# An antibody Fv against the Arf-GAP domain of AGD15

Let's begin with the starting design, an antibody Fv modelled against a largely loop-built face of the Arf-GAP domain of AGD15, a probable ADP-ribosylation factor GTPase-activating protein from Arabidopsis thaliana.

The starting design: VH: EVQLVQSGAEVKKPGASVKVSCKASGYGSYLRGIHWVRQAPGQGLEWIGGIYRVSGITIYRRKFQGRVTMTADTSTSTVYMELSSLRSEDTAVYYCARGILGALYYWGQGTLVTVSS VL: DVQVTQSPSSLSASVGDRVTITCRSSQSLLARNGKNALSWYLHKPGKAPQLLIYEASTRASGVPDRFSGSGSGTDFTLTISSLQPEDFATYYCMQKYEVPFTFGQGTKVEIK

The target: SKILEALLKHPDNRECADCRSKAPRWASVNLGIFICMQCSGIHRSLGVHISQVRSITLDTWLPDQVAFMKSTGNAKGNEYWESELPQHFERSSSDTFIRAKYSEKRWVSPGAIQP

Co-folded model of the target and the binder:
């Protein structure tokens, strides 16, 4: 919990990985990203084989999950998932955007290595 | 507006190295890959490689493997391409470009590197 | 490696003509996201290349609508519906389907 709170203070993780809303309190522990509550609900709809959602506050975390968040975070994660995304793409907490991003891998660059 | 500004022209002797810089200004996204492309006189465009500056991951075309090094300085929003063991056939205009939407969307102005004895 | 081959190598045309340039890939460029990873560029001496078309058929911002792209899989076409004096240039296709990313040999368009 202390480690996760420190990670959330890092500039990279102050905004939701998907919609950029401030102060995300949820995470995808297999994707290594911090997300807001609204986007976390959409992530749950993708299926556990794509995204495994945890609350920073309400869930118990495994040490390996904490270590992975520490090694990844929103900047490294989105360098992979949003590599090809237009620079001024208008973001919203939308099922369409999140599904395109993670289920369709629409903006992953050829030759990229997932963190 | 995204702009990529490259360092100035260079004249080098065979066997030397050259380091070209590419600085993003404006609303540049730091999460996008920066690619390097060159054009030798009378030739077409040739992709050299690319760098993802957050992760530090580099990808080089095989013919340049061992002679090219791409690095990034995130504090200045600048990437560098260094080409060593220069030969006359390395004379070219070198471009940096940002990879967006499966294409090279924004381009630097180009840097002429001339290799002559 | 994926090779892309342009045709013709050069052409001469008059202002107002319809110009067609083809790009053929050694393998399909249709990615899992349903988009073809093929783009078209205009290049004039002394200037940086300019993106015209991405994802085979989508016009980049600010590109006149006389430029259009079509095709899917292995065969792609750039069409200039009514050639203008400023369209004298060399045109390149490029695949960004897999590393190494490769350009076609180029097509030089000369205005008569």

Every structure and binding outcome here was a computer prediction, not a measurement. Numbering runs sequentially along each chain. I'll label binder residues VH or VL, so unlabelled ones belong to the target.

VH residues 52 to 55, in CDR-H2, gathered around E79 on a helix. Further along, E84 took hydrogen bonds from the CDR-H3 backbone and formed a salt bridge with VL K96. CDR-H1 reached the stretch from E82 to H88, while the light chain also met R106, S109 and P110. This was our first lead.

## 1. VH V54Y

VH V54 lay against A75, K76 and E79, its backbone hydrogen-bonded to E79. Relative to the current lead, tyrosine was predicted to be neutral for binding. It lost K76 but kept the other contacts, suggesting room for a larger side chain. The lead stayed.

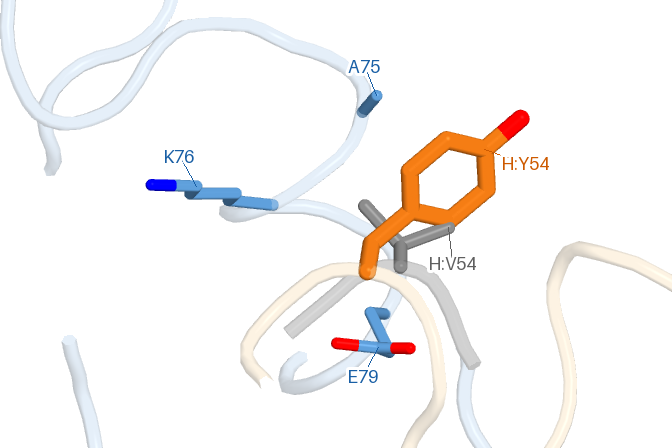
VH V54Y beside A75, K76 and E79, with the old side chain gray, the new one orange and target residues blue. Here and below, any dashes link polar atoms that lie close in one sampled model; the text counts only contacts that most of the models share.

## 2. VL F101M

In CDR-L3, VL F101 rested on P110. Applied to this binder, methionine was predicted to harm binding, and it was dropped. It only grazed P110. Aromatic rings stack well on proline, so losing the ring may explain the result.

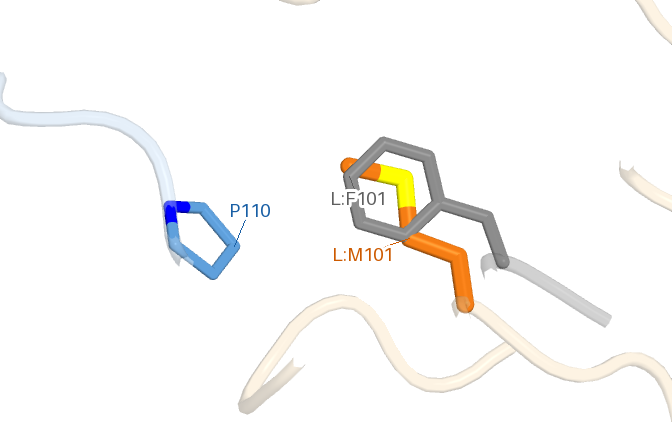
VL F101M beside P110.

## 3. VH V54I + VL N33D

VH V54 sat on the helix, while VL N33 leaned on R106 and hydrogen-bonded to its backbone. With both mutations, binding was expected to be comparable, so the lead stood. Isoleucine kept valine's contacts, and aspartate formed a salt bridge with R106, perhaps merely repaying the contacts it gave up.

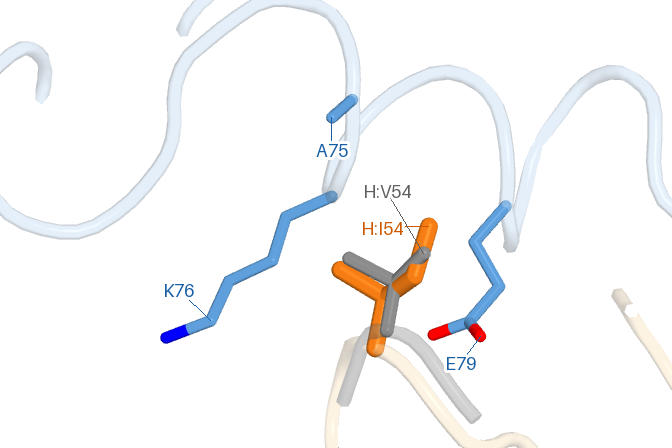
VH V54I beside A75, K76 and E79.

## 4. VH I59L + VL V99W

VH I59 touched G111, and VL V99 brushed P110 and G111. Against the current lead, this pair was predicted to be very detrimental and was discarded. The mutant could not be placed reliably on the target. Tryptophan may have crowded the loop, but I can't separate the two mutations.

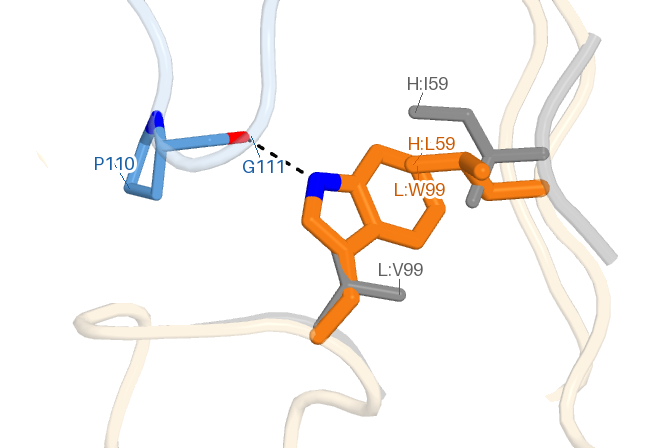
VL V99W and VH I59L near P110 and G111.

## 5. VH I100V + VL E98Q

VH I100 packed against P86, while VL E98 hardly reached P110. In this binder, the pair was predicted to weaken binding slightly and was not kept. Valine still met P86, with a backbone hydrogen bond to E84, and glutamine made no lasting contact. Those contacts don't clearly explain the dip.

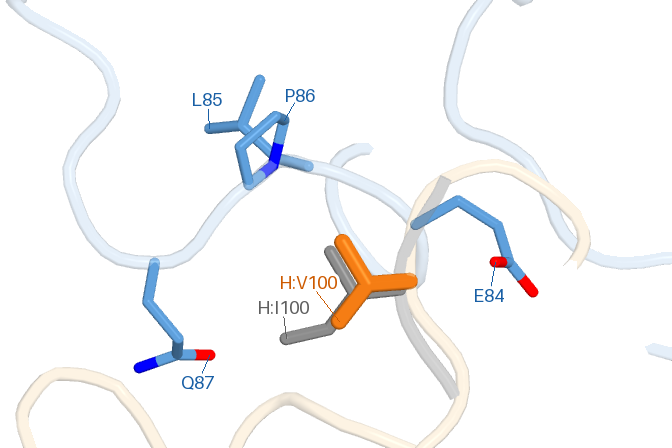
VH I100V beside E84, L85, P86 and Q87.

## 6. VH S55K + VL F101L

VH S55 held E79 through both its hydroxyl and its backbone, and VL F101 covered P110. With these replaced, binding was expected to be far poorer, so the lead remained. No dependable binding arrangement emerged. Losing the hydroxyl, the ring or both could have been responsible.

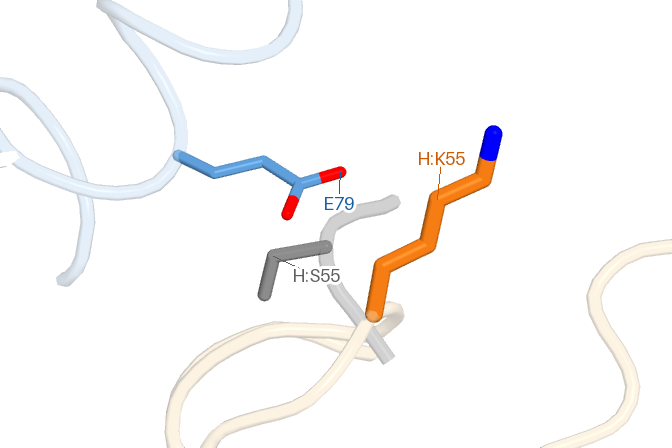
VH S55K beside E79.

## 7. VH G102R

VH G102 offered E84 a backbone hydrogen bond. Relative to the current lead, arginine was predicted to benefit binding, and this mutant became the lead. The backbone bond survived, and the new side chain reached P110. Arginine's long stem can pack against proline, so the gain plausibly came from covering more surface.

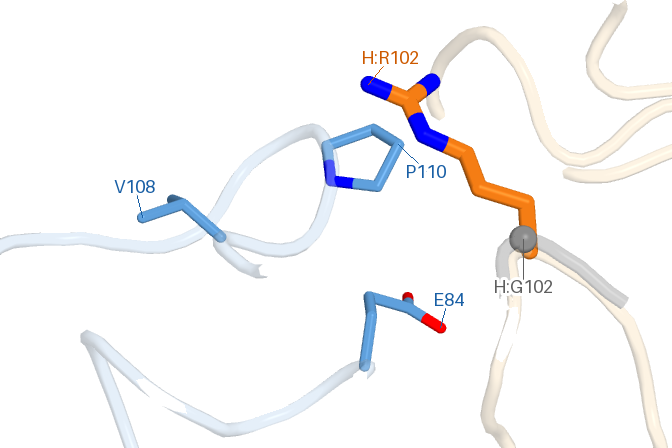
VH G102R among E84, V108 and P110.

## 8. VH S55Y + VL V99D

Recall that VH S55 bonded to E79, while VL V99 skimmed P110 and G111. Applied together, these mutations were predicted to damage binding badly and were rejected. Aspartate stayed peripheral. Tyrosine spread over A75, K76 and E79 and bonded to the K76 backbone, but the serine's bonds to E79 vanished, and VH V54 lost A75 and K76. That was probably a poor trade.

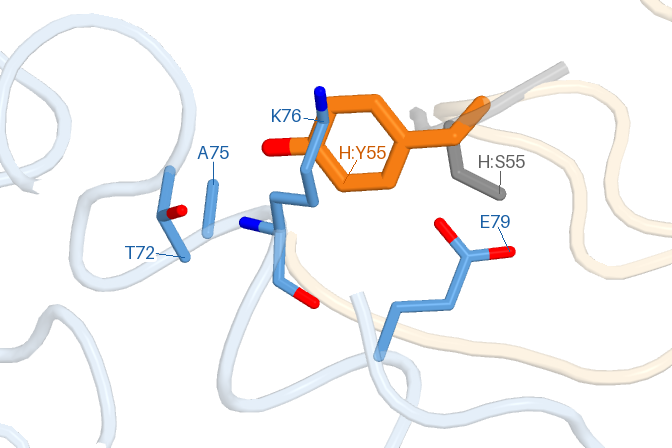
VH S55Y near T72, A75, K76 and E79.

## 9. VH S55D

Here VH S55, the partner of E79, changed alone. With aspartate there, binding was expected to be far poorer, and serine stayed. The complex could not be modelled with confidence. The likely trouble was a negative charge facing E79 where a hydrogen-bond donor had been.

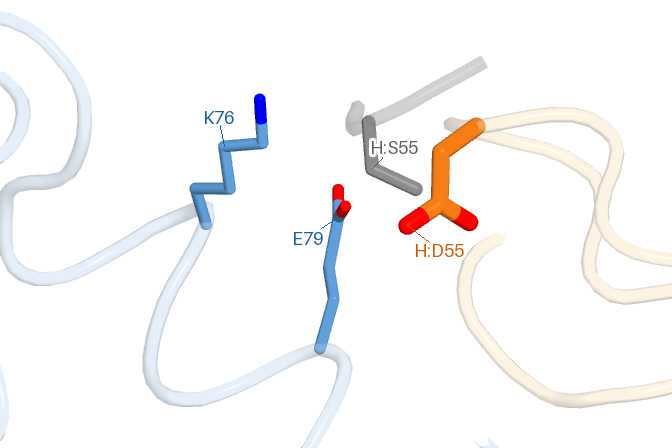
VH S55D beside K76 and E79.

## 10. VH L101H + VH R102Y

Both old residues bonded to E84 through their backbones, with VH L101 against P86 and VH R102 against P110. Compared with the current lead, the pair was predicted to be neutral and was not adopted. Histidine kept P86 but lost the E84 bonds. Tyrosine kept its backbone bond and lay against E84 and P110, perhaps compensating.

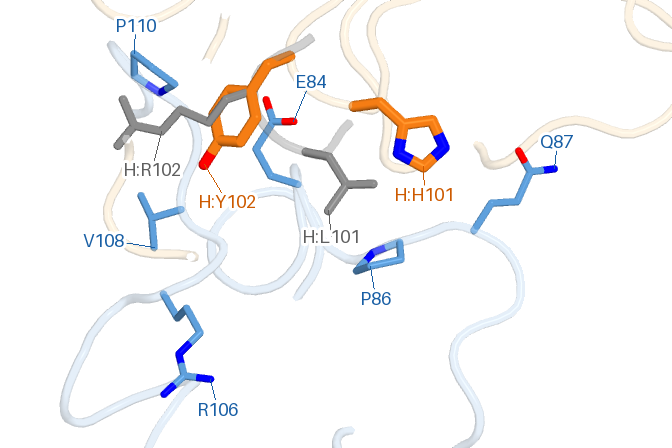
VH R102Y and VH L101H near E84, P86 and P110.

## 11. VH G26T + VL F101M

VH G26 just skirted Q87, and VL F101 sat on P110. In this binder, the mutations were predicted to leave binding about the same, and the lead held. Threonine found no steady partner, and methionine again scarcely met P110. Why no penalty this time? VH R102, now also on P110, may have cushioned the loss, though the second mutation clouds the comparison.

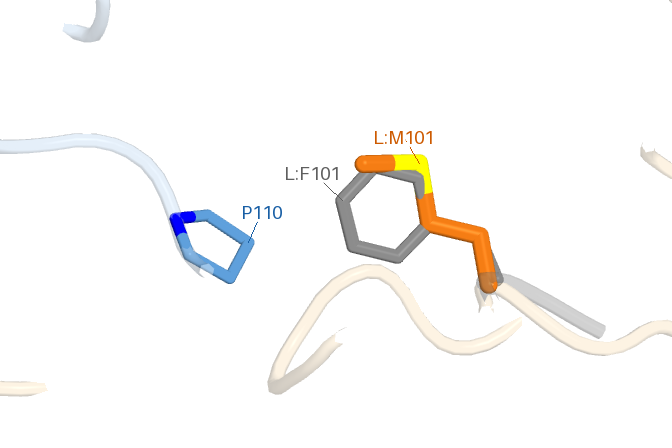
VL F101M next to P110.

## 12. VH S55Y + VL F101W

This mutant enlarged both VH S55, at E79, and VL F101, at P110. With both changes, binding was expected to be much poorer, and neither was kept. The placement was too uncertain to read contacts from, although crowding at either site was plausible.

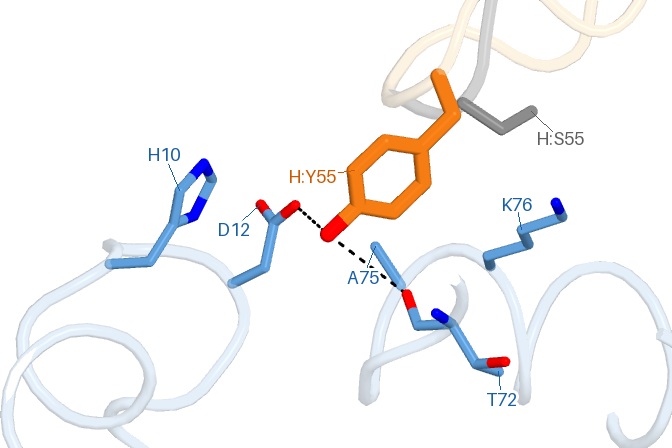
VH S55Y near T72, A75 and K76, with the old binder laid onto the new pose.

## 13. VH V54K + VH L101R

VH V54 lay on A75, K76 and E79, while VH L101 covered P86 and bonded to E84. Relative to the current lead, the pair was predicted to be strongly detrimental and was dropped. No trustworthy complex emerged. Charged side chains may have suited these packing sites poorly, with lysine close to K76, but neither was tested alone.

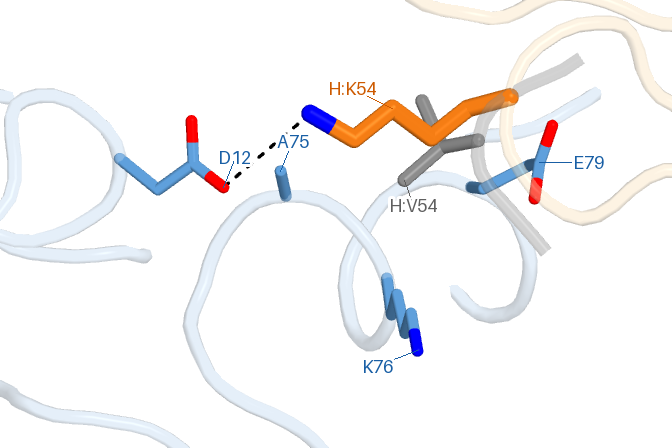
VH V54K near D12, A75, K76 and E79.

## 14. VH L31K + VH R102G

In the current lead, VH L31 touched N78, and VH R102 engaged E84 and P110. Applied here, the pair was predicted to be slightly harmful, so the lead stayed. Lysine met E79 and formed a salt bridge with E82, but approached the positive R20 and R91. Glycine gave up P110. Repulsion and lost packing may have outweighed the bridge.

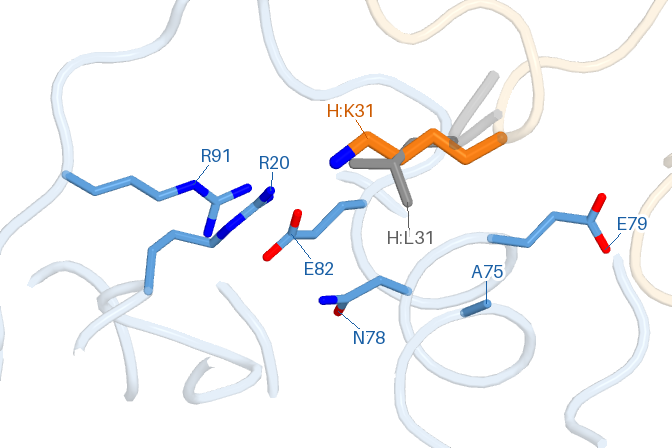
VH L31K among R20, N78, E79, E82 and R91.

## 15. VH Y30T + VH L31T

VH Y30 rested on A75 and VH L31 on N78. With threonine at both, binding was expected to be better, and this became the current lead. Notice that both threonines only brushed the helix, while VH I57 gained contact with I113. Smaller side chains perhaps let the Fv settle more comfortably, though the contacts don't establish that.

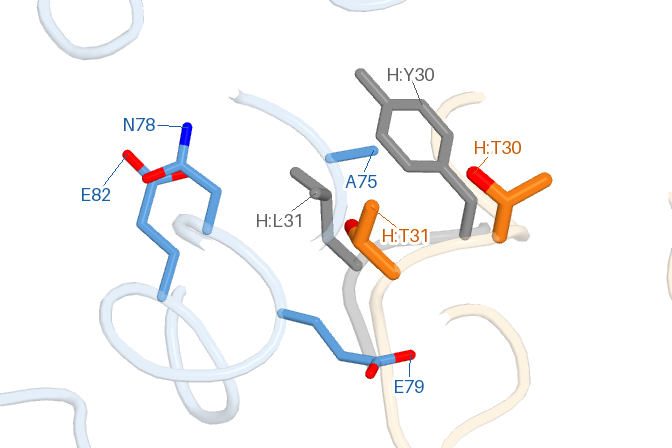
VH L31T and VH Y30T near A75, N78, E79 and E82.

## 16. VH S55T + VL K35R

VH S55 still held E79, and VL K35 had no consistent contact. Against the current lead, the pair was predicted to be neutral and was left behind. Threonine kept the E79 bonds and touched K76, consistent with a small hydroxyl side chain suiting this site. Arginine lay against R106, where like charges may have offset the packing.

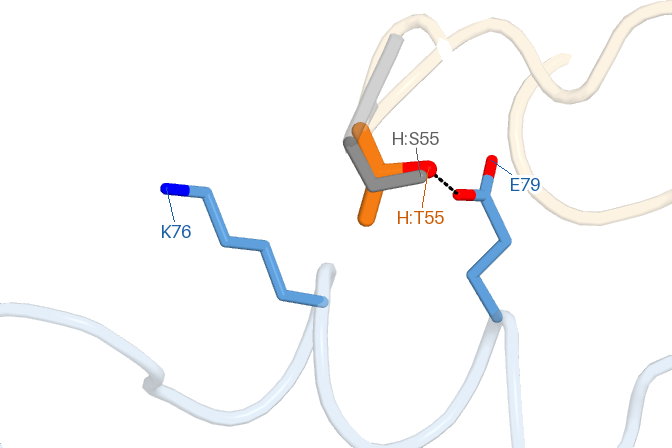
VH S55T beside K76 and E79.

## 17. VH R102G + VL E98V

VH R102 now packed against both E84 and P110, while VL E98 grazed P110. In this binder, the pair was predicted to be detrimental and was rejected. Glycine kept only the backbone bond to E84, and valine remained marginal. Lost arginine packing was the likeliest cause, mirroring mutant 7.

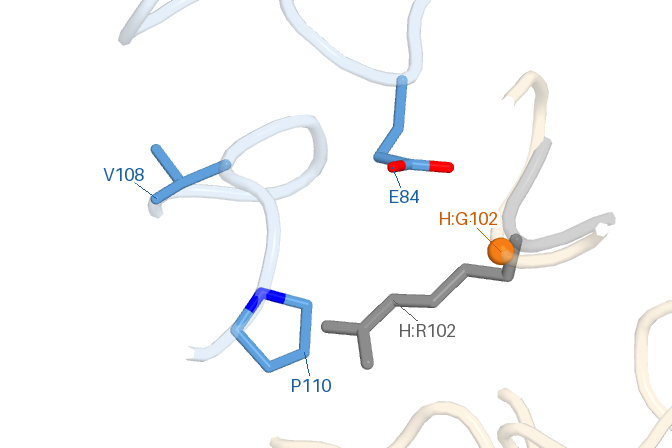
VH R102G among E84, V108 and P110.

## 18. VH T31G + VH R32K

VH T31 lightly touched A75 and E79. VH R32 bonded to the backbones of E82 and L85 and lay on S83 and L85, near R91. With both mutated, binding was expected to be better, and this mutant took the lead. Glycine just brushed E79. Lysine kept the hydrogen bonds, shedding the packing and the close approach to R91. Less repulsion or a more flexible loop could have helped, and neither mutation can take sole credit.

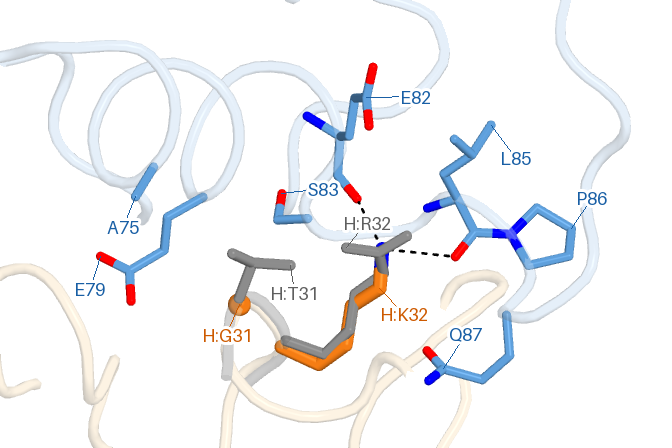
VH R32K and VH T31G near E79, E82, S83 and L85.

## 19. VL N33E

VL N33 leaned on R106. Relative to the current lead, glutamate was predicted to be neutral for binding and was not retained. It touched R106 without forming a salt bridge, perhaps because water competed well for both charges.

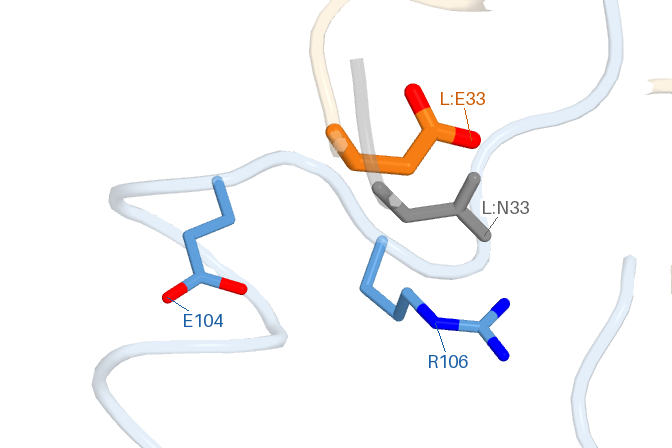
VL N33E near E104 and R106.

## The resulting design and its lessons

The best design overall was mutant 18, carrying VH Y30T + VH L31G + VH R32K + VH G102R, with VL unchanged. It was predicted to bind far better than the start, with moderate confidence in the modelled interface.

The final design: VH: EVQLVQSGAEVKKPGASVKVSCKASGYGSTGKGIHWVRQAPGQGLEWIGGIYRVSGITIYRRKFQGRVTMTADTSTSTVYMELSSLRSEDTAVYYCARGILRALYYWGQGTLVTVSS VL: DVQVTQSPSSLSASVGDRVTITCRSSQSLLARNGKNALSWYLHKPGKAPQLLIYEASTRASGVPDRFSGSGSGTDFTLTISSLQPEDFATYYCMQKYEVPFTFGQGTKVEIK

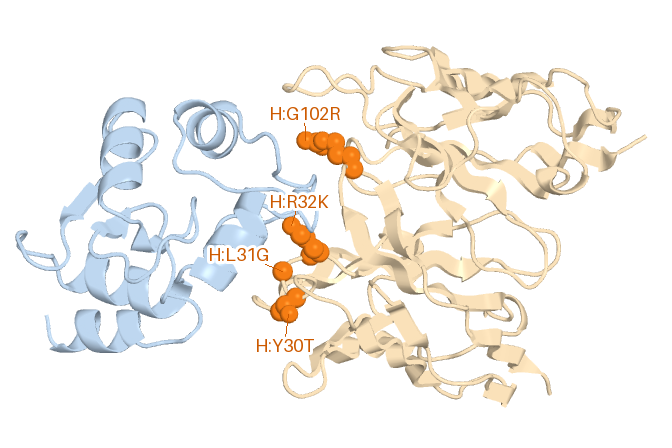
The whole final complex, with the target pale blue, the binder pale orange and side chains that differ from the start as orange spheres.

So what did this target want? The predictions favored hydrogen-bond donors around two glutamates. E79 was held by the CDR-H2 backbone and a small hydroxyl side chain at VH 55, beside an uncharged packing residue at VH 54. E84 was held by the backbone of VH 101 and VH 102 and by the positive charge of VL K96.

They also favored covering the prolines, with leucine at VH 101 on P86, and phenylalanine at VL 101 plus a large side chain such as arginine at VH 102 on P110. In CDR-H1, they preferred the combination of small residues at VH 30 and VH 31 with lysine at VH 32, reaching the backbones of E82 and L85.

Acidic partners for R106 brought no predicted gain. What the predictions argued against was an acid at VH 55 and glycine at VH 102. Less certainly, since these came only in pairs, they disfavored bulk at VH 55 or VL 99 and positive charges at VH 54 and VH 101.